# Fitting a helical minibinder to an NTF2 family protein

A helical surface rich in alanine poses a problem of fit: methyl groups offer no hydrogen bonds and little bulk to grip. The site considered here, on a nuclear transport factor 2 (NTF2) family protein from *Cupriavidus*, combines such a surface with charged edges and a neighboring strand. All structures are computed, and every statement about binding is a prediction drawn from a modeled interface, not a measurement.

Target sequence: MNRRNVLVLAATSVAGLHAAGASAQQSSGIEAIKAANQAFYAALSARDTKAMVALWANKPYVVNIGPRSKTVAVGYADAVSGYWPAAFDAFSEMAVSPASIDQVQTDGKLAWVIGTESAVLQPRAGGEALKFETFFTNIFEKNGSRWLLVSHHAQVIPK

Starting binder, 64 residues: MTEEERRRGEELLEEFVKKYGISPEDAEAIADPFLIAYEAAKRNGKSDEQFVAFMEGAYEFSKK

Modelled complex:
Amino acid sequence: MNRRNVLVLAATSVAGLHAAGASAQQSSGIEAIKAANQAFYAALSARDTKAMVALWANKPYVVNIGPRSKTVAVGYADAVSGYWPAAFDAFSEMAVSPASIDQVQTDGKLAWVIGTESAVLQPRAGGEALKFETFFTNIFEKNGSRWLLVSHHAQVIPK
Amino acid sequence: MTEEERRRGEELLEEFVKKYGISPEDAEAIADPFLIAYEAAKRNGKSDEQFVAFMEGAYEFSKK
């Protein structure tokens, strides 16, 4: 089915659209934000630079703080286009996915997803795999119909 | 992504949209991240079933 057919199949009569539209508007923000969040972890776990950079806003205010970061990366070059290739080069395996999603919220322009990650990272240099959990906050900004990452923050949960 | 993989991802998207009763506006907003995730998942050796379960997981986690 092409994009037009998807839109037509989901559409209802004009008379019913106002009530469905109000519910769908709330659901529409949340559903798209969840999809964007899952896509981030799919790209991360695949160590797929092309997929990963496509999920971020190309803005000077984007931020990245990974579980091993010692500084706050600010700006697209440091937080995104330089950050992710370096991270993916450091590990031969990055099994990272949500273990819980505790908040998905939006005001229609910004969105925030908060939860925990389960992580298994295998250093390319060798040695024992790193296994840990984090608290995460992912912040998205709406650009047209898309929700793009502007901030990723993961903090190791002490054992 | 091959044309075959894209068609397959679009089929899975259509099934996902239908299963959860997703509006046309939501389906349009979901399409790109869904397909990006699918391509990444296939590169990571995941089956179609594993990919769908992963995407569905976000709906299960954040139930009100």

In the starting model, binder helix 2 runs along target Ala32, Ala35, Ala39, Ala42 and Ala46. Helix 3 meets target Lys34, Gln38 and the strand around Ile101. Each trial mutates the best design so far, called the template, and is compared with it.

## Helix 2 and the loop before it

Trial 1 combines Asp32Pro and Ala40Ile, both in helix 2, and predicted affinity decreases sharply. Binder Asp32 lies against target Arg146, whereas proline keeps no regular partner. Ile40 retains the alanine's contact with target Ala42 and adds Ala43, but the binder shifts. Proline removes a complementary charge and a backbone hydrogen-bond donor, while isoleucine adds bulk where the helices meet. Either could be responsible.

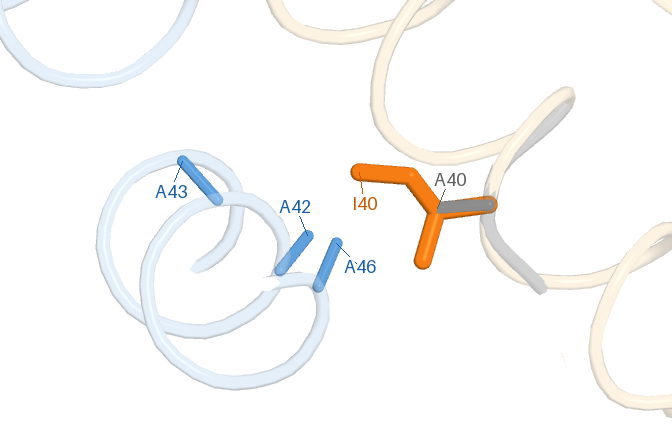
Ala40Ile near target Ala42, Ala43 and Ala46, with the old binder laid onto the new pose; the old side chain is gray, the new one orange and the target residues blue. Each close-up shows one of several predicted models, with close polar atoms joined by dashes; the discussion ignores those that don't recur across predictions.

Trial 2 makes the loop mutation Ile22Leu, which leaves predicted affinity about the same. Isoleucine only grazes target Glu31, and leucine rests against it more fully. Closer nonpolar contact with this charged residue apparently adds little, and Ile22 stays.

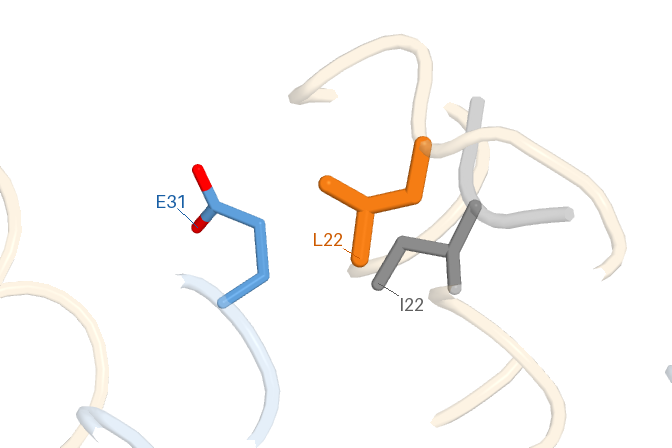
Ile22Leu beside target Glu31.

In trial 3, Ile36Val in helix 2 is predicted to destabilize the complex severely. Binder Ile36 reaches target Ala51 and Leu55, but the valine variant cannot be placed reliably on the target. Valine keeps the branching and is only one carbon smaller, which suggests that this hydrophobic patch needs the full reach of isoleucine.

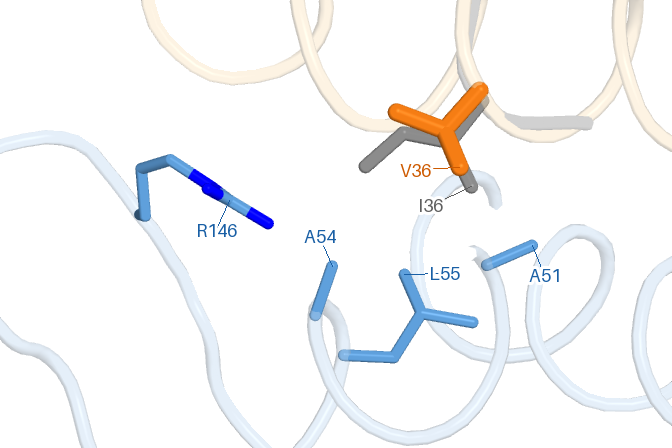
Ile36Val, laid onto the earlier design's pose, with target Ala51, Ala54, Leu55 and Arg146.

Trial 4 introduces Glu28Gln in helix 2, and the predicted effect is negative. The glutamate's glancing contact with target Leu7 disappears. Elsewhere, binder Pro24, Ala40 and Met55 lose contacts with target alanines, while binder Phe54 gains target Ser97. Because glutamine nearly preserves the shape, the missing charge is a plausible cause, although no salt bridge in the template accounts for it.

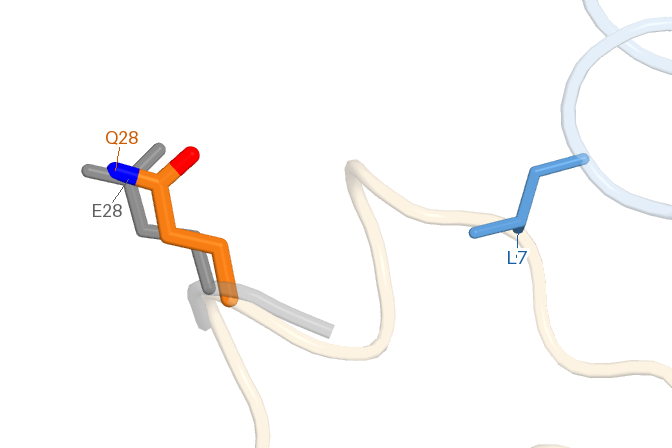
Glu28Gln near target Leu7.

Asp26Tyr, in trial 5, brings a large predicted loss. Near the start of helix 2, binder Asp26 hydrogen-bonds to both the backbone and the side chain of target Ser28. With tyrosine, no dependable bound arrangement emerges. A bulky ring probably cannot reproduce the close polar fit of a short carboxylate.

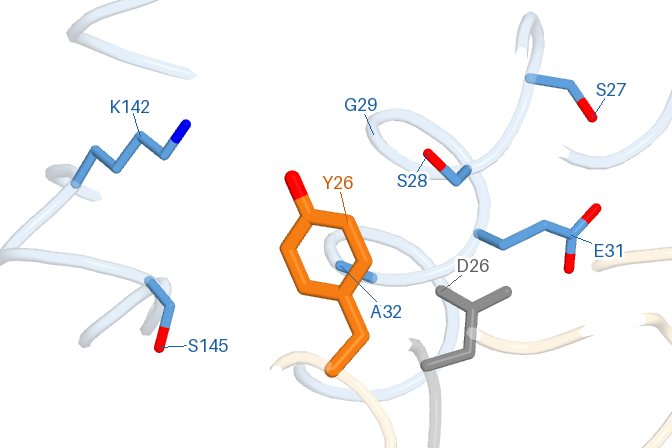
Asp26Tyr with target Ser27, Ser28, Gly29, Glu31 and Ala32.

## The central helical face and its flanks

Trial 6 pairs Glu14His in helix 1 with Phe54Met in helix 3, and the variant is expected to be a much weaker binder. Position 14 gives up a faint contact with target Leu9. Met54 keeps the backbone hydrogen bond to target Gln38, but exchanges the ring's packing against Gln38 and Tyr41 for contact with Ala42. The binder moves, and its Ile30 leaves target Glu31 and Ala35. Loss of the ring is a reasonable explanation, though the mutations are not separated.

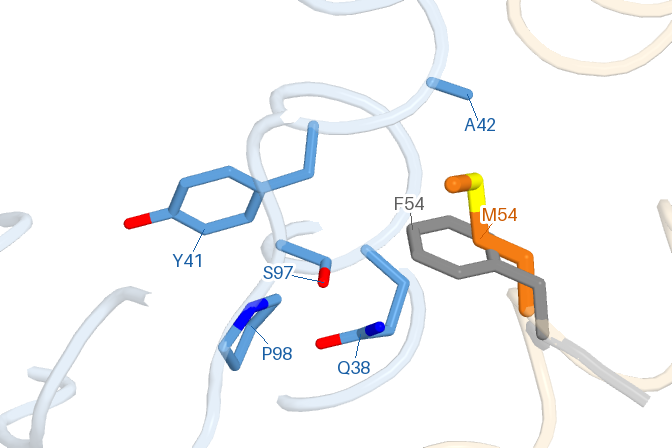
Phe54Met among target Gln38, Tyr41, Ala42, Ser97 and Pro98.

Trial 7 shortens a helix 2 side chain with Glu25Asp, and the predicted effect is strongly negative. Neither residue holds a lasting target contact, so local contacts do not explain the result. The binder settles differently, with its Ile30, Pro33 and Ala40 losing target Glu31, Ala35 and Ala42, respectively. Aspartate may alter how the first turn of the helix forms.

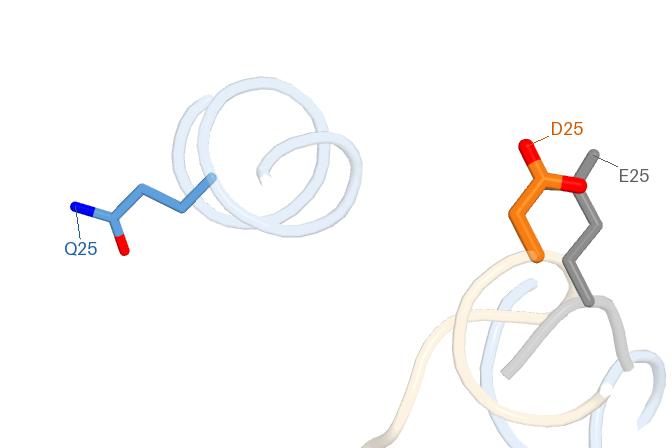
Glu25Asp with target Gln25.

With Pro33Arg in trial 8, predicted affinity decreases greatly. Binder Pro33 sits in helix 2 against target Ala35, and the arginine variant has no well-defined position on the target. A long cationic side chain may fit poorly so close to the alanine face, especially with target Arg146 nearby.

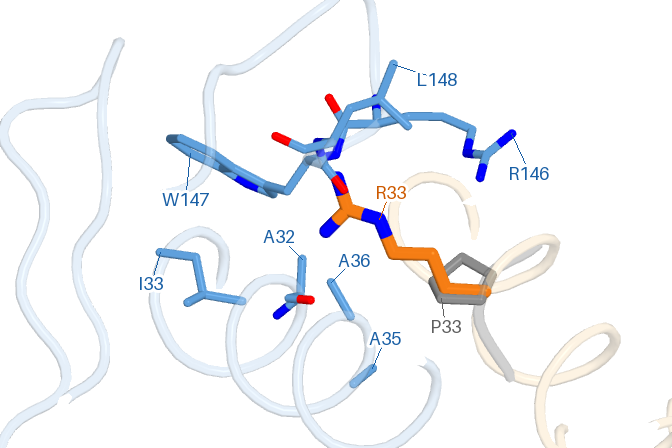
Pro33Arg, laid onto the earlier design's pose, near target Ala32, Ala35, Ala36 and Arg146.

Trial 9 places Ser23Ile in the loop, with an essentially neutral predicted effect. Neither side chain engages the target consistently, so the added hydrophobic surface seems to go unused. Binder Asp26 gains a hydrogen bond to target Ser27 without evident benefit, and the template is unchanged.

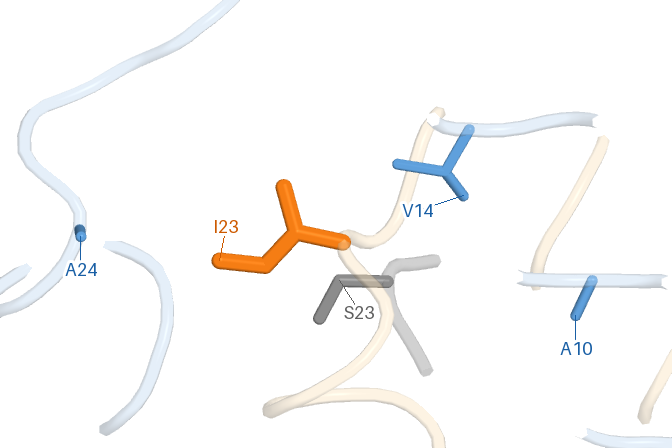
Ser23Ile with target Ala10, Val14 and Ala24.

Trial 10 enlarges two helix 2 residues through Ala37Ile and Asn44Gln, giving a large predicted loss. In the template, Ala37 meets target Ala39 and Asn44 meets target Ala46. The variant's placement is too uncertain to assign contacts. Extra bulk could hold the helices apart, but the loss cannot be attributed to either position alone.

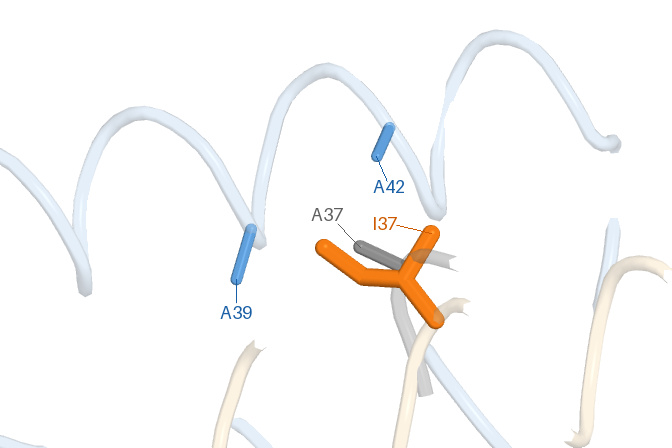
Ala37Ile with target Ala39 and Ala42.

## Helix 3 and the edges of the site

In trial 11, Phe61Trp near the end of helix 3 makes little difference to predicted affinity. Phenylalanine lies across target Ala99, Ser100 and Ile101, of which tryptophan keeps only Ile101. Binder Ile22 also gains contact with target Glu31. The larger ring appears to offer no advantage on this strand and is not retained.

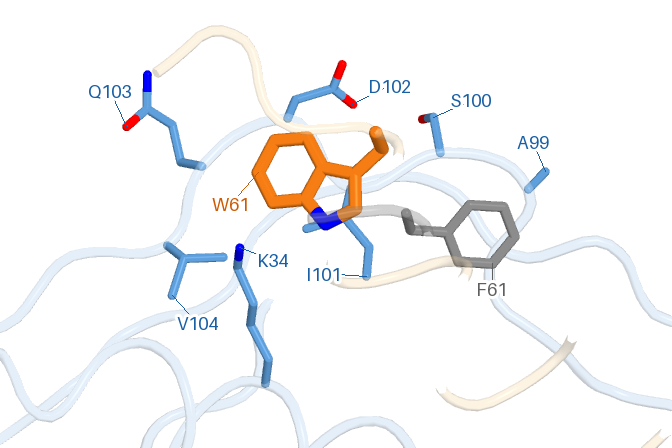
Phe61Trp beside target Lys34 and the stretch from Ala99 to Val104.

Trial 12 combines Ser23Asp in the loop with Tyr59Phe in helix 3, and predicted affinity increases. Asp23, like the serine, has no persistent target partner. Phe59 keeps the tyrosine's packing against target Glu31 and Lys34, while binder Ser62 loses its hydrogen bond to that lysine. These contacts do not explain the gain. Aspartate may cap the start of helix 2, or a ring without a hydroxyl may better suit the aliphatic parts of the target side chains. Both mutations enter the template.

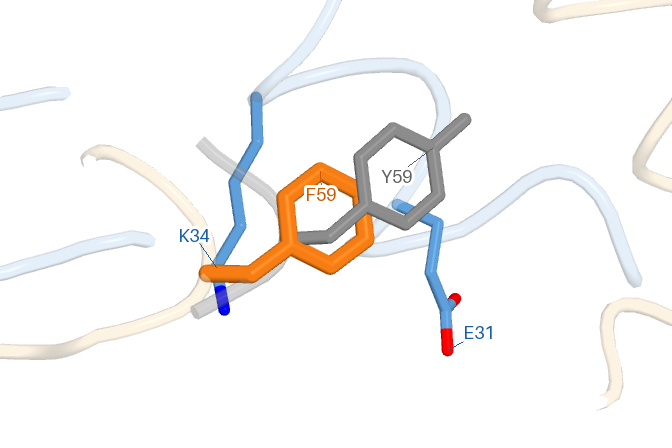
Tyr59Phe against target Glu31 and Lys34.

Trial 13 reverses a charge late in helix 2 with Arg43Glu, and the variant is expected to bind about as well as the new template. Arginine packs against target Asp48 and forms a salt bridge with it, whereas glutamate puts a like charge beside it. Exposure to water may weaken both interactions, and nearby target Lys50 could offset the reversal. The template keeps Arg43.

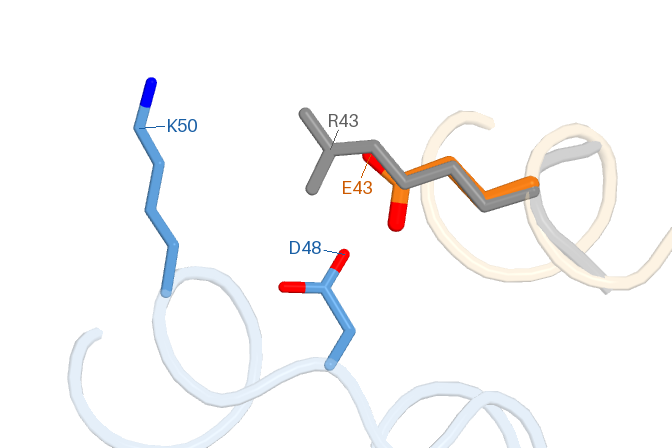
Arg43Glu near target Asp48 and Lys50.

Phe61Glu, in trial 14, produces no clear predicted change. In this template, binder Phe61 contacts target Ile101. Glutamate abandons that contact, and the binder repositions. Together with the tryptophan result, this suggests that the ring at position 61 contributes little, though it remains in the template.

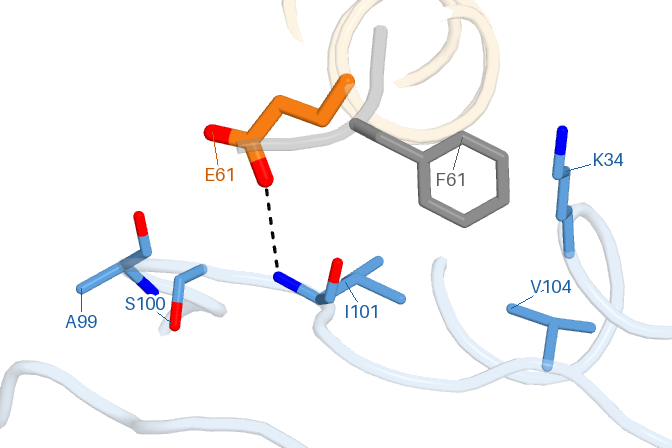
Phe61Glu with target Lys34, Ala99, Ser100, Ile101 and Val104.

## Contacts across the binder's three helices

Trial 15 introduces Glu25Ala and Pro33Glu in helix 2, a pair predicted to destabilize the complex. Ala25 brushes target Ser28, where glutamate had no regular contact. Glu33 preserves the proline's contacts with target Ala35 and Ala36 and adds a salt bridge to Arg146. Binder Ser62 also regains its hydrogen bond to target Lys34. The added contacts leave the loss unexplained. Partly burying a carboxylate, replacing the compact proline or removing Glu25 may cost more than they return.

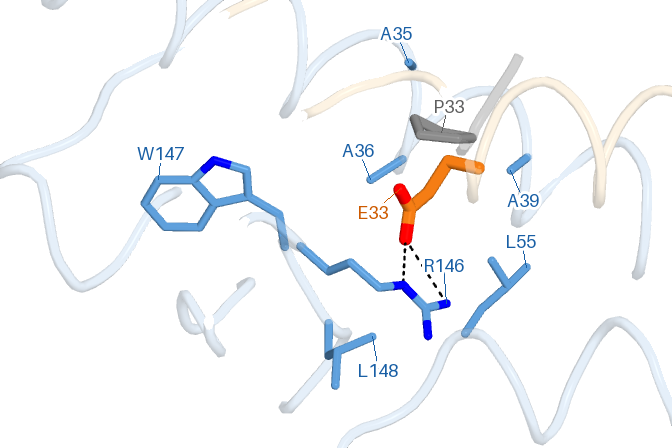
Pro33Glu among target Ala35, Ala36, Ala39, Leu55 and Arg146.

Trial 16 makes Glu10Leu in helix 1, and predicted affinity holds roughly level. Glutamate rests against target Arg3, while leucine finds no consistent partner and the binder shifts. This contact with the target's N-terminus seems dispensable, but the mutation is not carried forward.

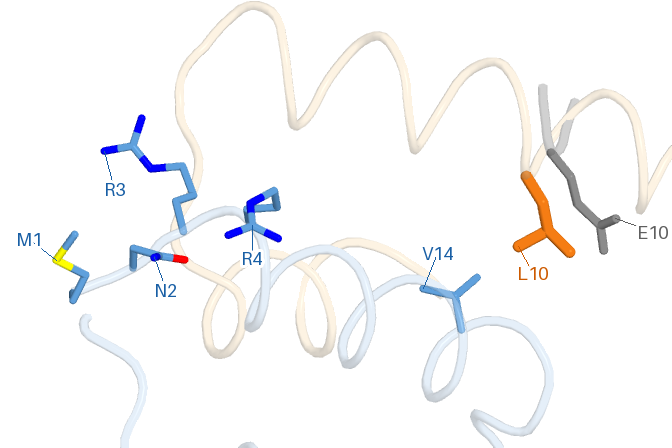
Glu10Leu with target Met1, Asn2, Arg3, Arg4 and Val14.

In trial 17, Glu14Asn accompanies Phe54Met, and the result is a predicted loss. Binder position 14 loses its contact with target Val6. Phe54 in this template touches target Gln38, Tyr41 and Ala42, but methionine keeps only Ala42 and the backbone hydrogen bond to Gln38. Binder Ala40 also leaves target Ala42. The parallel with trial 6 points to a role for the broad aromatic surface, although both trials also replace Glu14.

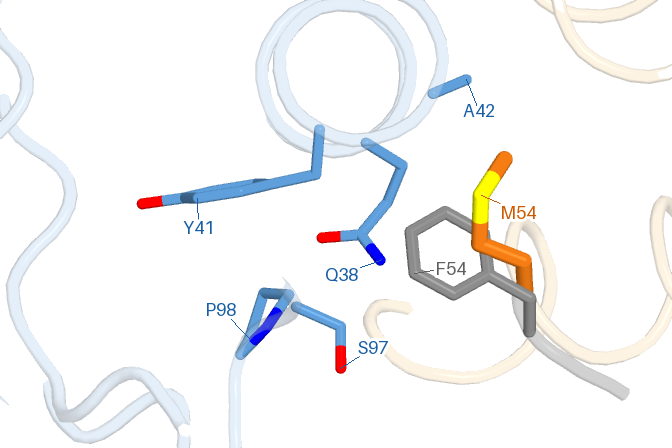
Phe54Met with target Gln38, Tyr41, Ala42, Ser97 and Pro98.

Trial 18 couples Glu25Asp with the reversion Phe59Tyr, yielding what is expected to be a weaker binder. Position 25 still has no settled contact. Tyr59 stays against target Glu31 and hydrogen-bonds to its backbone, but loses the packing against Lys34. As in trial 7, the binder moves, and its Pro33 and Ala40 leave target Ala35 and Ala42. Glu25Asp is unfavorable by itself in that trial, so this result does not establish a penalty for tyrosine.

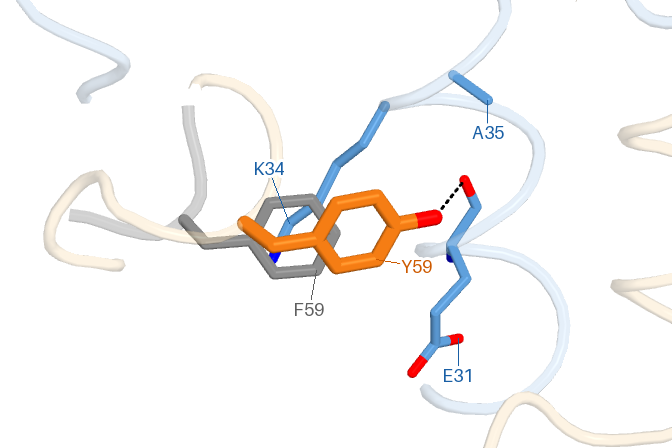
Phe59Tyr beside target Glu31, Lys34 and Ala35.

In trial 19, Ile30Met in helix 2 is predicted to stabilize the complex. Isoleucine contacts target Glu31, Ala32 and Ala35, while methionine keeps only the alanines. The binder shifts so that its Asp26 lies against target Gly29, Glu31 and Ala32. Binder Pro33, Ala40 and Arg43 give up packing against target Ala35, Ala42 and Asp48, respectively. A flexible, unbranched side chain may let the start of helix 2 seat more closely, and methionine also favors helices more than isoleucine does. Met30 joins the template.

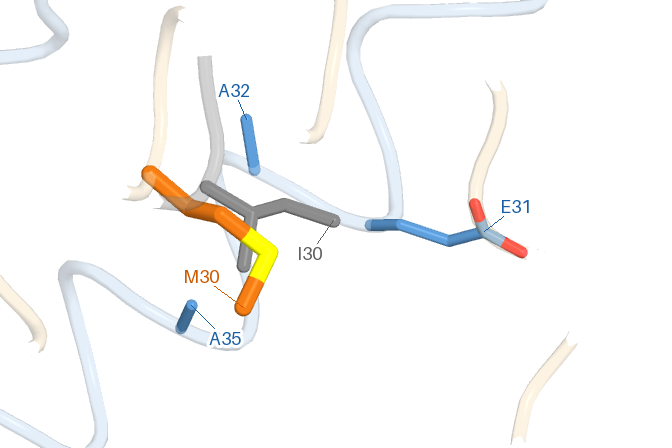
Ile30Met with target Glu31, Ala32 and Ala35.

## The whole interface

The best design carries Ser23Asp, Ile30Met and Tyr59Phe. It is expected to be a much stronger binder than the starting design, and its interface is modeled with confidence.

Final sequence: MTEEERRRGEELLEEFVKKYGIDPEDAEAMADPFLIAYEAAKRNGKSDEQFVAFMEGAFEFSKK

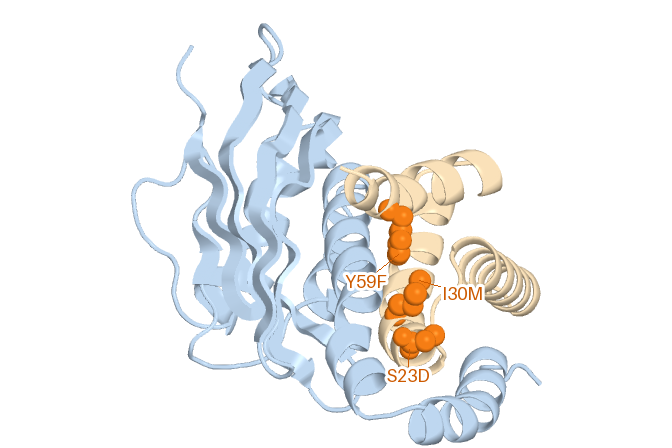
The final complex, with the target pale blue, the binder pale orange and the side chains that differ from the start as orange spheres.

The predictions favor a binder whose helix 2 fits closely against the alanine face. That means flexible, nonpolar methionine at position 30, compact proline at 33, and isoleucine at 36 to reach target Ala51, Ala54 and Leu55. Small residues at binder positions 37 and 40 also appear preferable, though that evidence comes from paired mutations. On helix 3, the favored design places Phe54 against target Gln38 and Tyr41, and Phe59 against target Glu31 and Lys34. Neither ring is tested in isolation.

Around this core, the predictions favor acidic residues early in helix 2. Single mutations support keeping binder Glu25, Asp26 and Glu28, while Asp23 and Asp32 have support only from pairs. In the final model, Glu25 forms a salt bridge with target Lys142, and Asp32 pairs with target Arg4 and Arg146. Binder positions 10, 22, 43 and 61 tolerate the replacements tried.

The changes to avoid, according to these predictions, are shortening binder Ile36 or Glu25, neutralizing Glu28, putting a bulky ring at position 26, and bringing long charged side chains to position 33. On this surface, a close fit of the helix appears to matter more than an additional hydrogen bond or salt bridge.